The binder covers a surface of β-strands and adjoining loops on an AA1-like domain-containing protein from Clonostachys. Aromatic and small side chains lie among charged ones across this surface.

Target sequence: MRFIAAALSLFTALAAANTQTVEVSALHMAGRGNLATSSVHFDTTSFTLDKGSAYEVSCKADYVTAIPSGRFTGECLYPGGDRAPWAFSYDKITESSKFLLTLYNSDGAARTGRGTVPTSCSVNGDEFTCDQSELISITVSA

Starting minibinder, 63 residues: VDREVYDAAEEVLDDFKKYPFADGEEFALSFRVDDRNYVAEIRKLPDGDFEIYDLYENKEYNR

Co-folded model of the target and the binder:
Amino acid sequence: MRFIAAALSLFTALAAANTQTVEVSALHMAGRGNLATSSVHFDTTSFTLDKGSAYEVSCKADYVTAIPSGRFTGECLYPGGDRAPWAFSYDKITESSKFLLTLYNSDGAARTGRGTVPTSCSVNGDEFTCDQSELISITVSA
Amino acid sequence: VDREVYDAAEEVLDDFKKYPFADGEEFALSFRVDDRNYVAEIRKLPDGDFEIYDLYENKEYNR
């Protein structure tokens, strides 16, 4: 009957409480060392969360040293420079072109999540650059 | 390292204490004092505190 056609069913899938999915884009890493052995030092690392949205965040760490575990962290900012409630770390590089990114969120419930960011790298002498080759999404949860 | 460097490392670390790092998680923070580069290696403790377990000048990035 025509009244059913006007009553759109509430198909809203209730997302799991305290979860959030963000798109990671424009990951860039530059540094020195040997990517094949993961013996590297990073001059800079950066990436963007939810680029083009109202919640766009730029994350960055400069002059980082990979410790033997391969983890380091940095801070994230909104456009205009205010600190966003995000932090990140990179785990040890297990493959020369893939980076395991861990995200931390402190806006309300504490949330964490991780994903692998594929990159394309080029080498010039002892210097390398890696740039993200595919968009990926990371889901953070309590 | 000098007390100035240790104090700077603690100040940088304070900005990160609000995030939900896992117990036993280790990470590095890089920072500068007087145009010299330093690294603090940090471990999240089970009691919620953080430990700087190594602190050194990163001379490879002073160039």

The binder's first strand pairs with the backbone of target Arg71 and Thr73. Its first helix and the following loop reach target Arg83 and Tyr104, while its C-terminal loop lies near target His41. Nothing here was tested at the bench, and both the structures and the changes in binding are computed. Each mutant is made from, and compared with, the best design so far, called the incumbent.

## Mutant 1: Val33Phe

Binder Val33, in the first strand, has no lasting contact with the target. With phenylalanine here, predicted affinity is about the same, and the starting design remains the incumbent. The ring also fails to engage the target, which probably explains the result, although some contacts shift elsewhere.

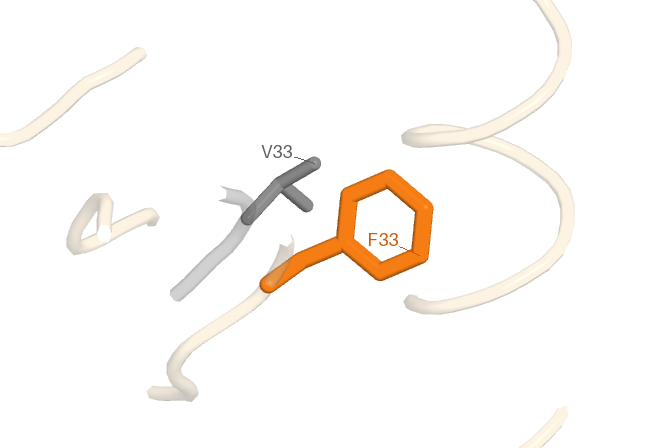
Val33Phe, with the old side chain in gray and the new in orange; target residues, blue in the close-ups, are too distant to be drawn here. Each close-up shows one of several predicted models, with close polar atoms joined by dashes; the text counts only contacts that most of the models share.

## Mutant 2: Tyr61Asp

In the binder's C-terminal loop, Tyr61 lies against target His41, Asp43 and Tyr63 and hydrogen-bonds to the backbone of target Phe42. Aspartate is expected to leave affinity essentially unchanged and is not kept. It holds none of these contacts, suggesting that the tyrosine contributes less than its many neighbors imply.

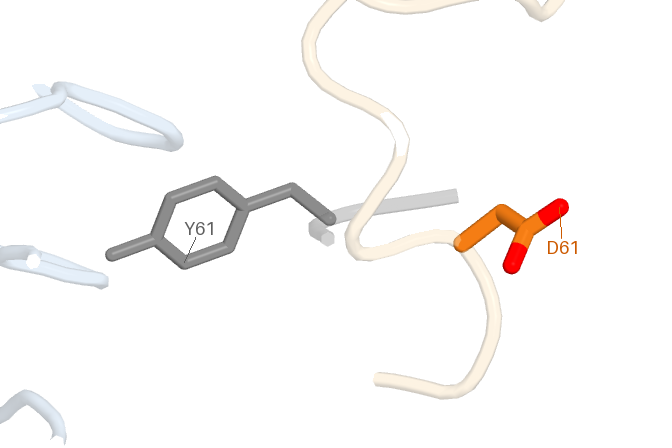
Tyr61Asp, with the old binder superposed on the new pose and no target residue near enough to draw.

## Mutant 3: Glu26Gln

Binder Glu26, in the first strand, hydrogen-bonds through its backbone to target Arg71. Removing its charge brings neither a predicted gain nor a loss, so the incumbent stands. Glutamine keeps the bond, as is reasonable for an interaction made by the main chain.

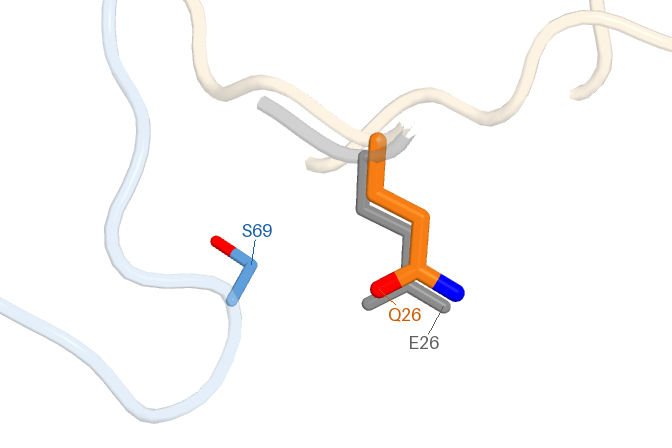
Glu26Gln beside target Ser69.

## Mutant 4: Tyr19Trp

Binder Tyr19, in the loop after the first helix, nestles among target Pro85, Trp86, Ala87, Tyr104 and Ser106 and hydrogen-bonds to the Trp86 backbone. Tryptophan is predicted to weaken binding and is dropped. The mutant cannot be placed reliably on the target, so its contacts are unknown. The larger indole may not fit this closely surrounded site.

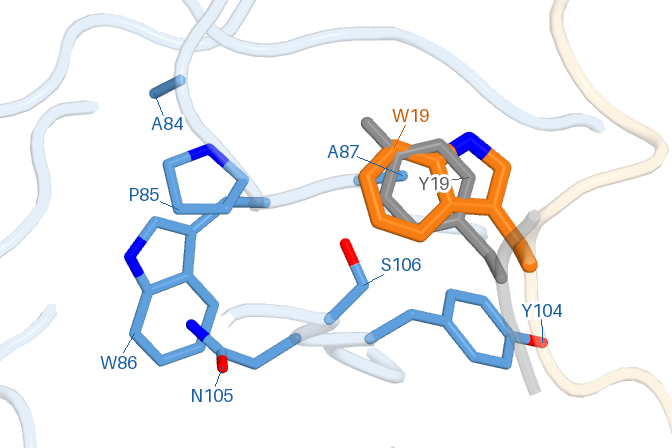
Tyr19Trp among target residues including Pro85, Trp86, Ala87, Tyr104 and Ser106.

## Mutant 5: Phe21Val

In the same binder loop, Phe21 rests against target Tyr104. Predicted affinity is lower with valine, and phenylalanine stays. The bound arrangement is again uncertain, but a short, branched side chain plausibly cannot replace the contact between aromatic rings.

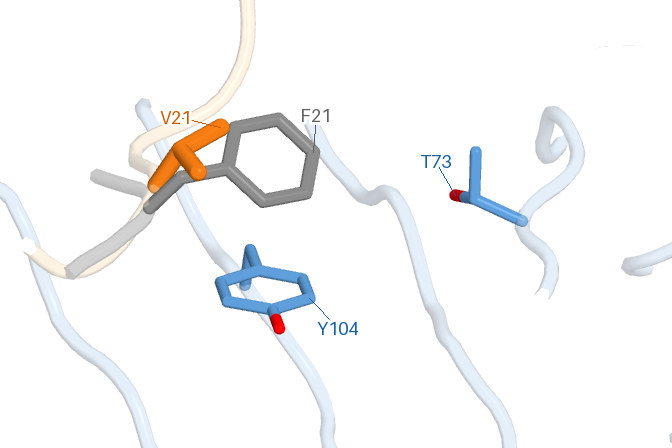
Phe21Val, superposed on the earlier design's pose, with target Thr73 and Tyr104.

## Mutant 6: Phe21Trp/Tyr56Glu

This pair enlarges binder Phe21, the partner of target Tyr104, and replaces binder Tyr56, a third-strand residue that only grazes target Ile67. Predicted binding hardly changes, and neither mutation is retained. Trp21 contacts target Thr73 as well as Tyr104, while Glu56 has no persistent partner. Taken with the valine result, this suggests that position 21 needs a large, perhaps aromatic, side chain, although the paired mutations could offset each other.

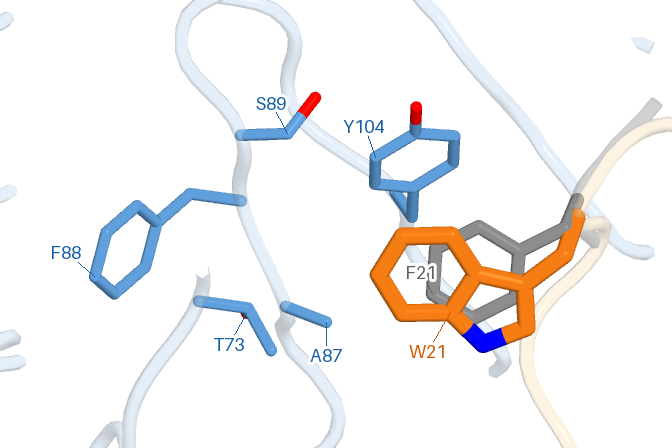
Phe21Trp with target Thr73, Ala87, Phe88, Ser89 and Tyr104.

## Mutant 7: Asn37Met

Binder Asn37, in the second strand, brushes target Tyr63. Methionine is predicted to be about neutral and is not adopted. It settles against no target residue, so its added hydrophobic surface apparently goes unused.

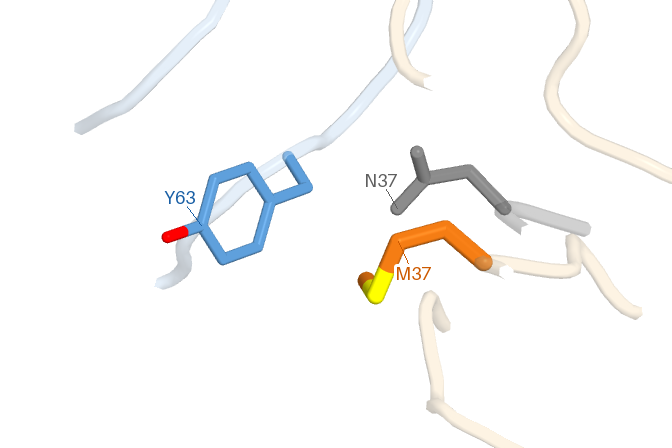
Asn37Met near target Tyr63.

## Mutant 8: Phe16Trp

Phe16, on the binder's first helix, lies over target Thr73 and Gly74. Predicted affinity stays level with tryptophan, leaving the incumbent in place. The indole extends to target Glu75 and Ala87, but binder Tyr19 loses its hydrogen bond to target Trp86, and binder Glu25 its salt bridge to target Arg71. These changes may cancel.

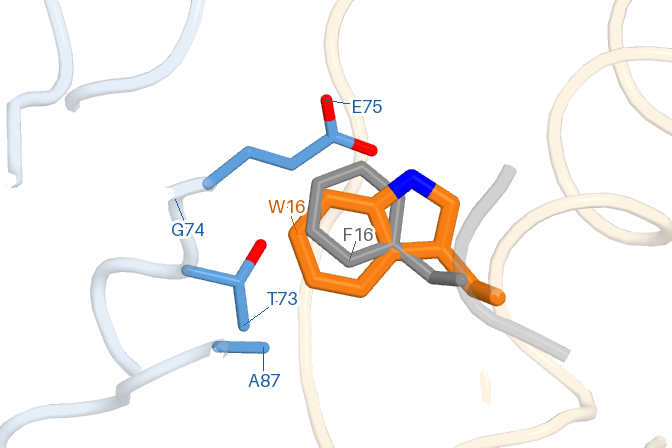
Phe16Trp with target Thr73, Gly74, Glu75 and Ala87.

## Mutant 9: Asp15Arg

Binder Asp15, also on the first helix, touches target Arg83 and forms a salt bridge with it. Reversing the charge produces a large predicted gain, and this mutant becomes the incumbent. Arg15 bridges to target Glu75 while still lying against Arg83, despite their like charges. Binder Phe16 also gains contact with Glu75. The long, basic side chain seems to reach a more useful partner, so an existing salt bridge need not be the best one available.

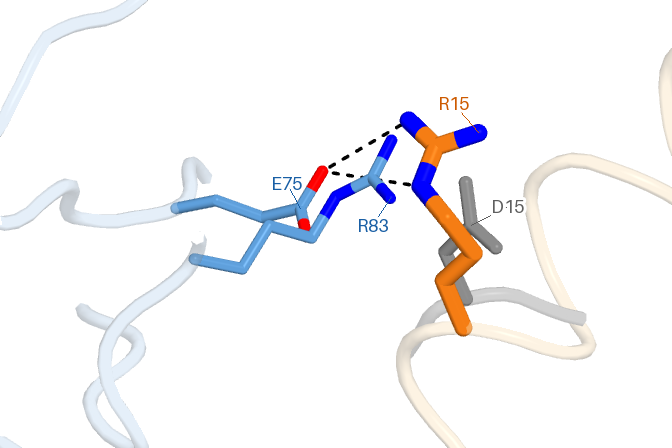
Asp15Arg with target Glu75 and Arg83.

## Mutant 10: Glu60Phe

In the incumbent, Glu60 of the C-terminal loop makes only glancing contact with target Ala66. Phenylalanine is predicted to strengthen binding and is carried forward with Arg15. Its ring lies against target Arg32 and His41, and neighboring binder Tyr61 regains contact with target His41 and the Phe42 backbone, though some contacts with target Thr73 lapse. The flat guanidinium and imidazole groups are good partners for an aromatic ring, which probably accounts for the benefit.

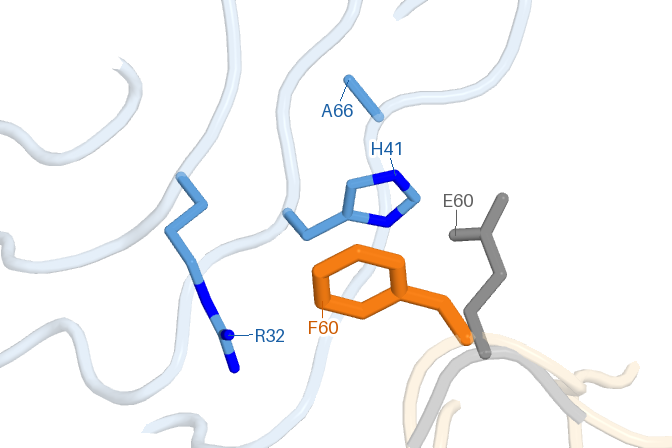
Glu60Phe with target Arg32, His41 and Ala66.

## Mutant 11: Phe27Met/Glu41Gln

Binder Phe27, in the first strand, contacts target Thr73, and binder Glu41, in the second, contacts target Ile67. Together the mutations are expected to reduce affinity, and both are discarded. Met27 still reaches Thr73, whereas Gln41 no longer stays against Ile67. Either that lost contact or the exchange of a rigid ring for a flexible chain could be responsible.

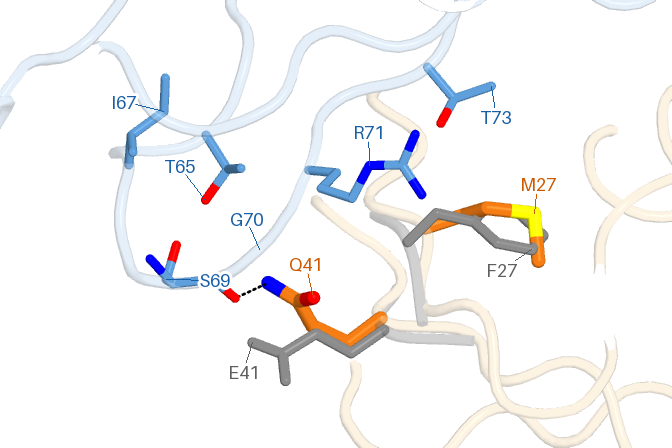
Phe27Met/Glu41Gln with target residues including Thr65, Ile67, Arg71 and Thr73.

## Mutant 12: Tyr19Phe/Asn58Asp

Binder Tyr19 occupies the site around target Trp86 and Tyr104, hydrogen-bonding to the Trp86 backbone, while Asn58, in the binder's C-terminal loop, hydrogen-bonds to target Thr65. Predicted affinity is higher for the double mutant, which becomes the incumbent. Phe19 keeps the same neighbors without the hydrogen bond, and Asp58 preserves the bond to Thr65. Binder Phe16 and Phe21 gain contact with target Thr73, and binder Glu25 with target Tyr104. Removing the hydroxyl may let the aromatic cluster settle more closely, but neither mutation is tested alone, so the credit cannot be assigned.

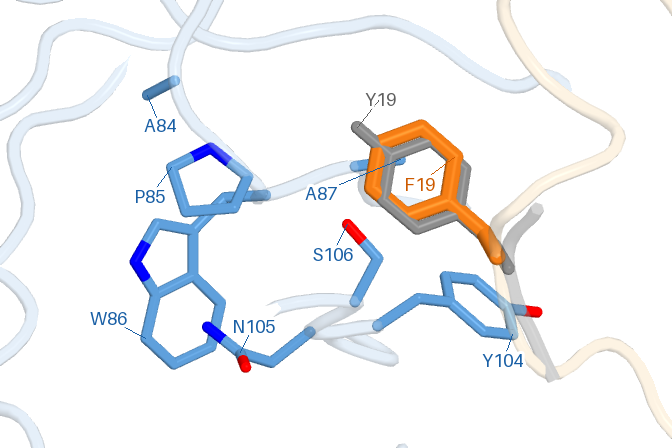
Tyr19Phe among target residues including Pro85, Trp86, Ala87, Tyr104 and Ser106.

## Mutant 13: Phe16Trp

On the incumbent's first helix, Phe16 now touches target Thr73, Gly74, Glu75 and Ala87. In this background tryptophan is predicted to diminish binding and is rejected. It reaches the same residues, while binder Arg15 loses its salt bridge to Glu75 and binder Leu29 leaves Thr73. The indole probably disturbs a bridge that did not exist in mutant 8, which would explain why one mutation has different outcomes.

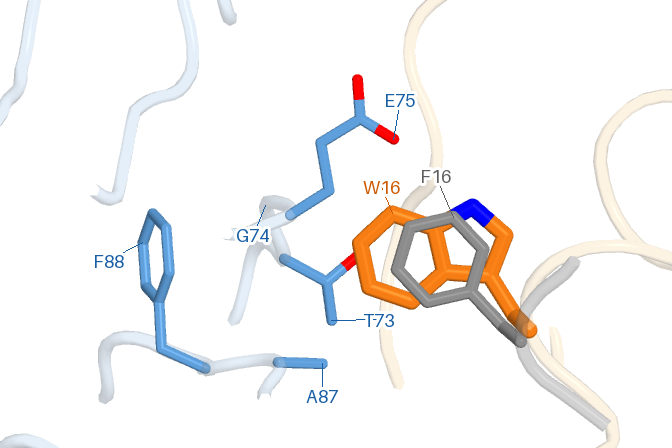
Phe16Trp with target Thr73, Gly74, Glu75, Ala87 and Phe88.

## Mutant 14: Tyr56Leu/Phe60Val

Binder Tyr56 skims target Ile67 from the third strand, and binder Phe60 meets target Arg32 and His41. Replacing both rings gives a predicted loss, so the incumbent is kept. Leu56 makes no stable contact, and Val60 retains only His41. Losing Arg32 is the likelier cause, since Tyr56 was replaced without evident cost in mutant 6, but neither mutant isolates position 56.

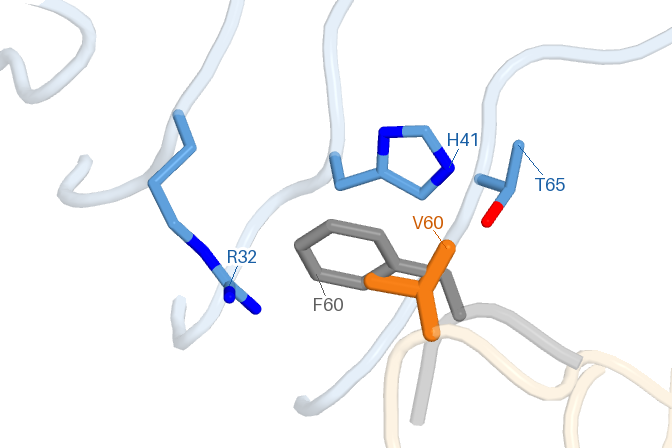
Phe60Val with target Arg32, His41 and Thr65.

## Mutant 15: Ala28Arg/Phe60Leu

Binder Ala28, in the first strand, sits against target Ile67 and pairs with the backbone of target Arg71 and Thr73, while binder Phe60 covers target Arg32 and His41. The combination is predicted to weaken binding and is set aside. Arg28 keeps the strand pairing but contacts target Gly70 and Phe72 instead of Ile67, which binder Glu41 also loses. Leu60, like valine, touches His41 but misses target Arg32. Crowding at position 28, loss of the ring at 60, or both may be to blame.

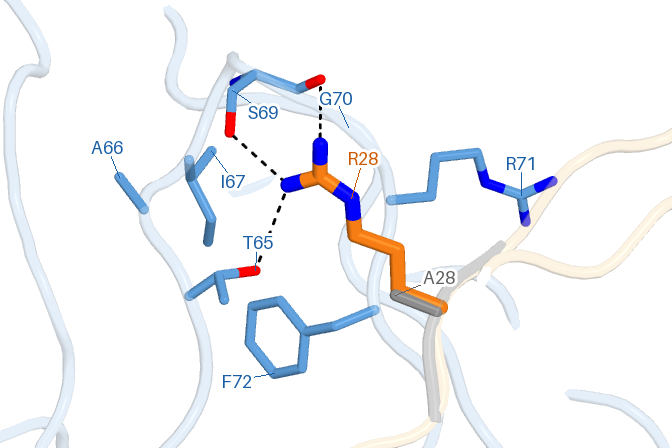
Ala28Arg with target residues including Ile67, Gly70, Arg71 and Phe72.

## Mutant 16: Glu26Leu

In the incumbent's first strand, Glu26 has only marginal contact with target Arg71. Leucine makes no appreciable difference to predicted affinity and is not kept. It touches target Ser69 and forms a main-chain hydrogen bond with Arg71. As with glutamine, the identity of this side chain appears to matter little.

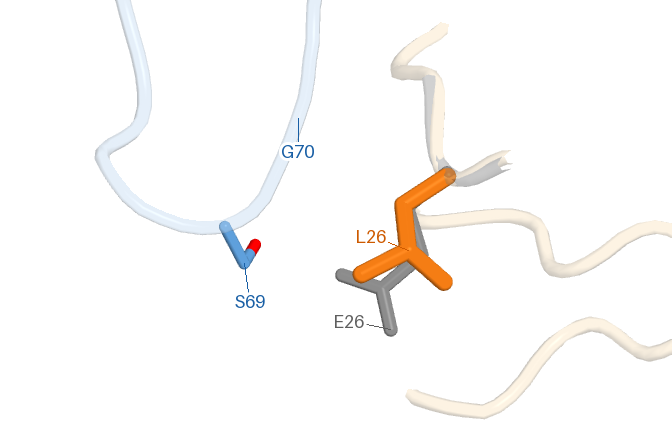
Glu26Leu beside target Ser69 and Gly70.

## The resulting design and the target's preferences

The best design overall is mutant 12, which carries Asp15Arg/Tyr19Phe/Asn58Asp/Glu60Phe. Its predicted affinity is much higher than that of the starting design, and its interface is modelled with confidence.

Final sequence: VDREVYDAAEEVLDRFKKFPFADGEEFALSFRVDDRNYVAEIRKLPDGDFEIYDLYEDKFYNR

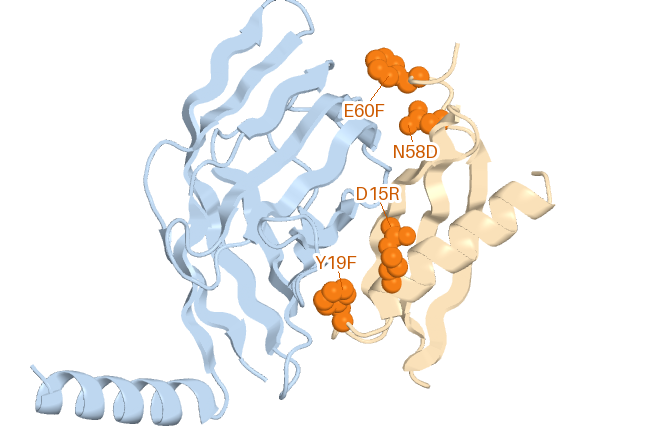
The final complex, with the target in pale blue, the binder in pale orange and the side chains that differ from the start as orange spheres.

The predictions favor a binder that pairs a strand with target Arg71 and Thr73 and places aromatic rings on either side. On one side, binder Phe16, Phe19 and Phe21 cover the patch around target Thr73, Ala87 and Tyr104, with a long, basic residue at binder position 15 reaching target Glu75. On the other, an aromatic ring at binder position 60 meets target Arg32 and His41. The favored design also keeps binder Ala28 and Glu41 against target Ile67, binder Phe27 against target Thr73, binder Glu25 bridged to target Arg71, and a hydrogen-bonding residue at binder position 58 beside target Thr65.

The predictions disfavor tryptophan at binder position 19, tryptophan at 16 in the improved background, and valine at 21. Less certainly, because the evidence comes from paired mutations, they disfavor aliphatic residues at 60, arginine at 28, and Phe27Met/Glu41Gln. The substitutions tried at binder positions 26, 33, 37 and 61 leave predicted binding about where it was.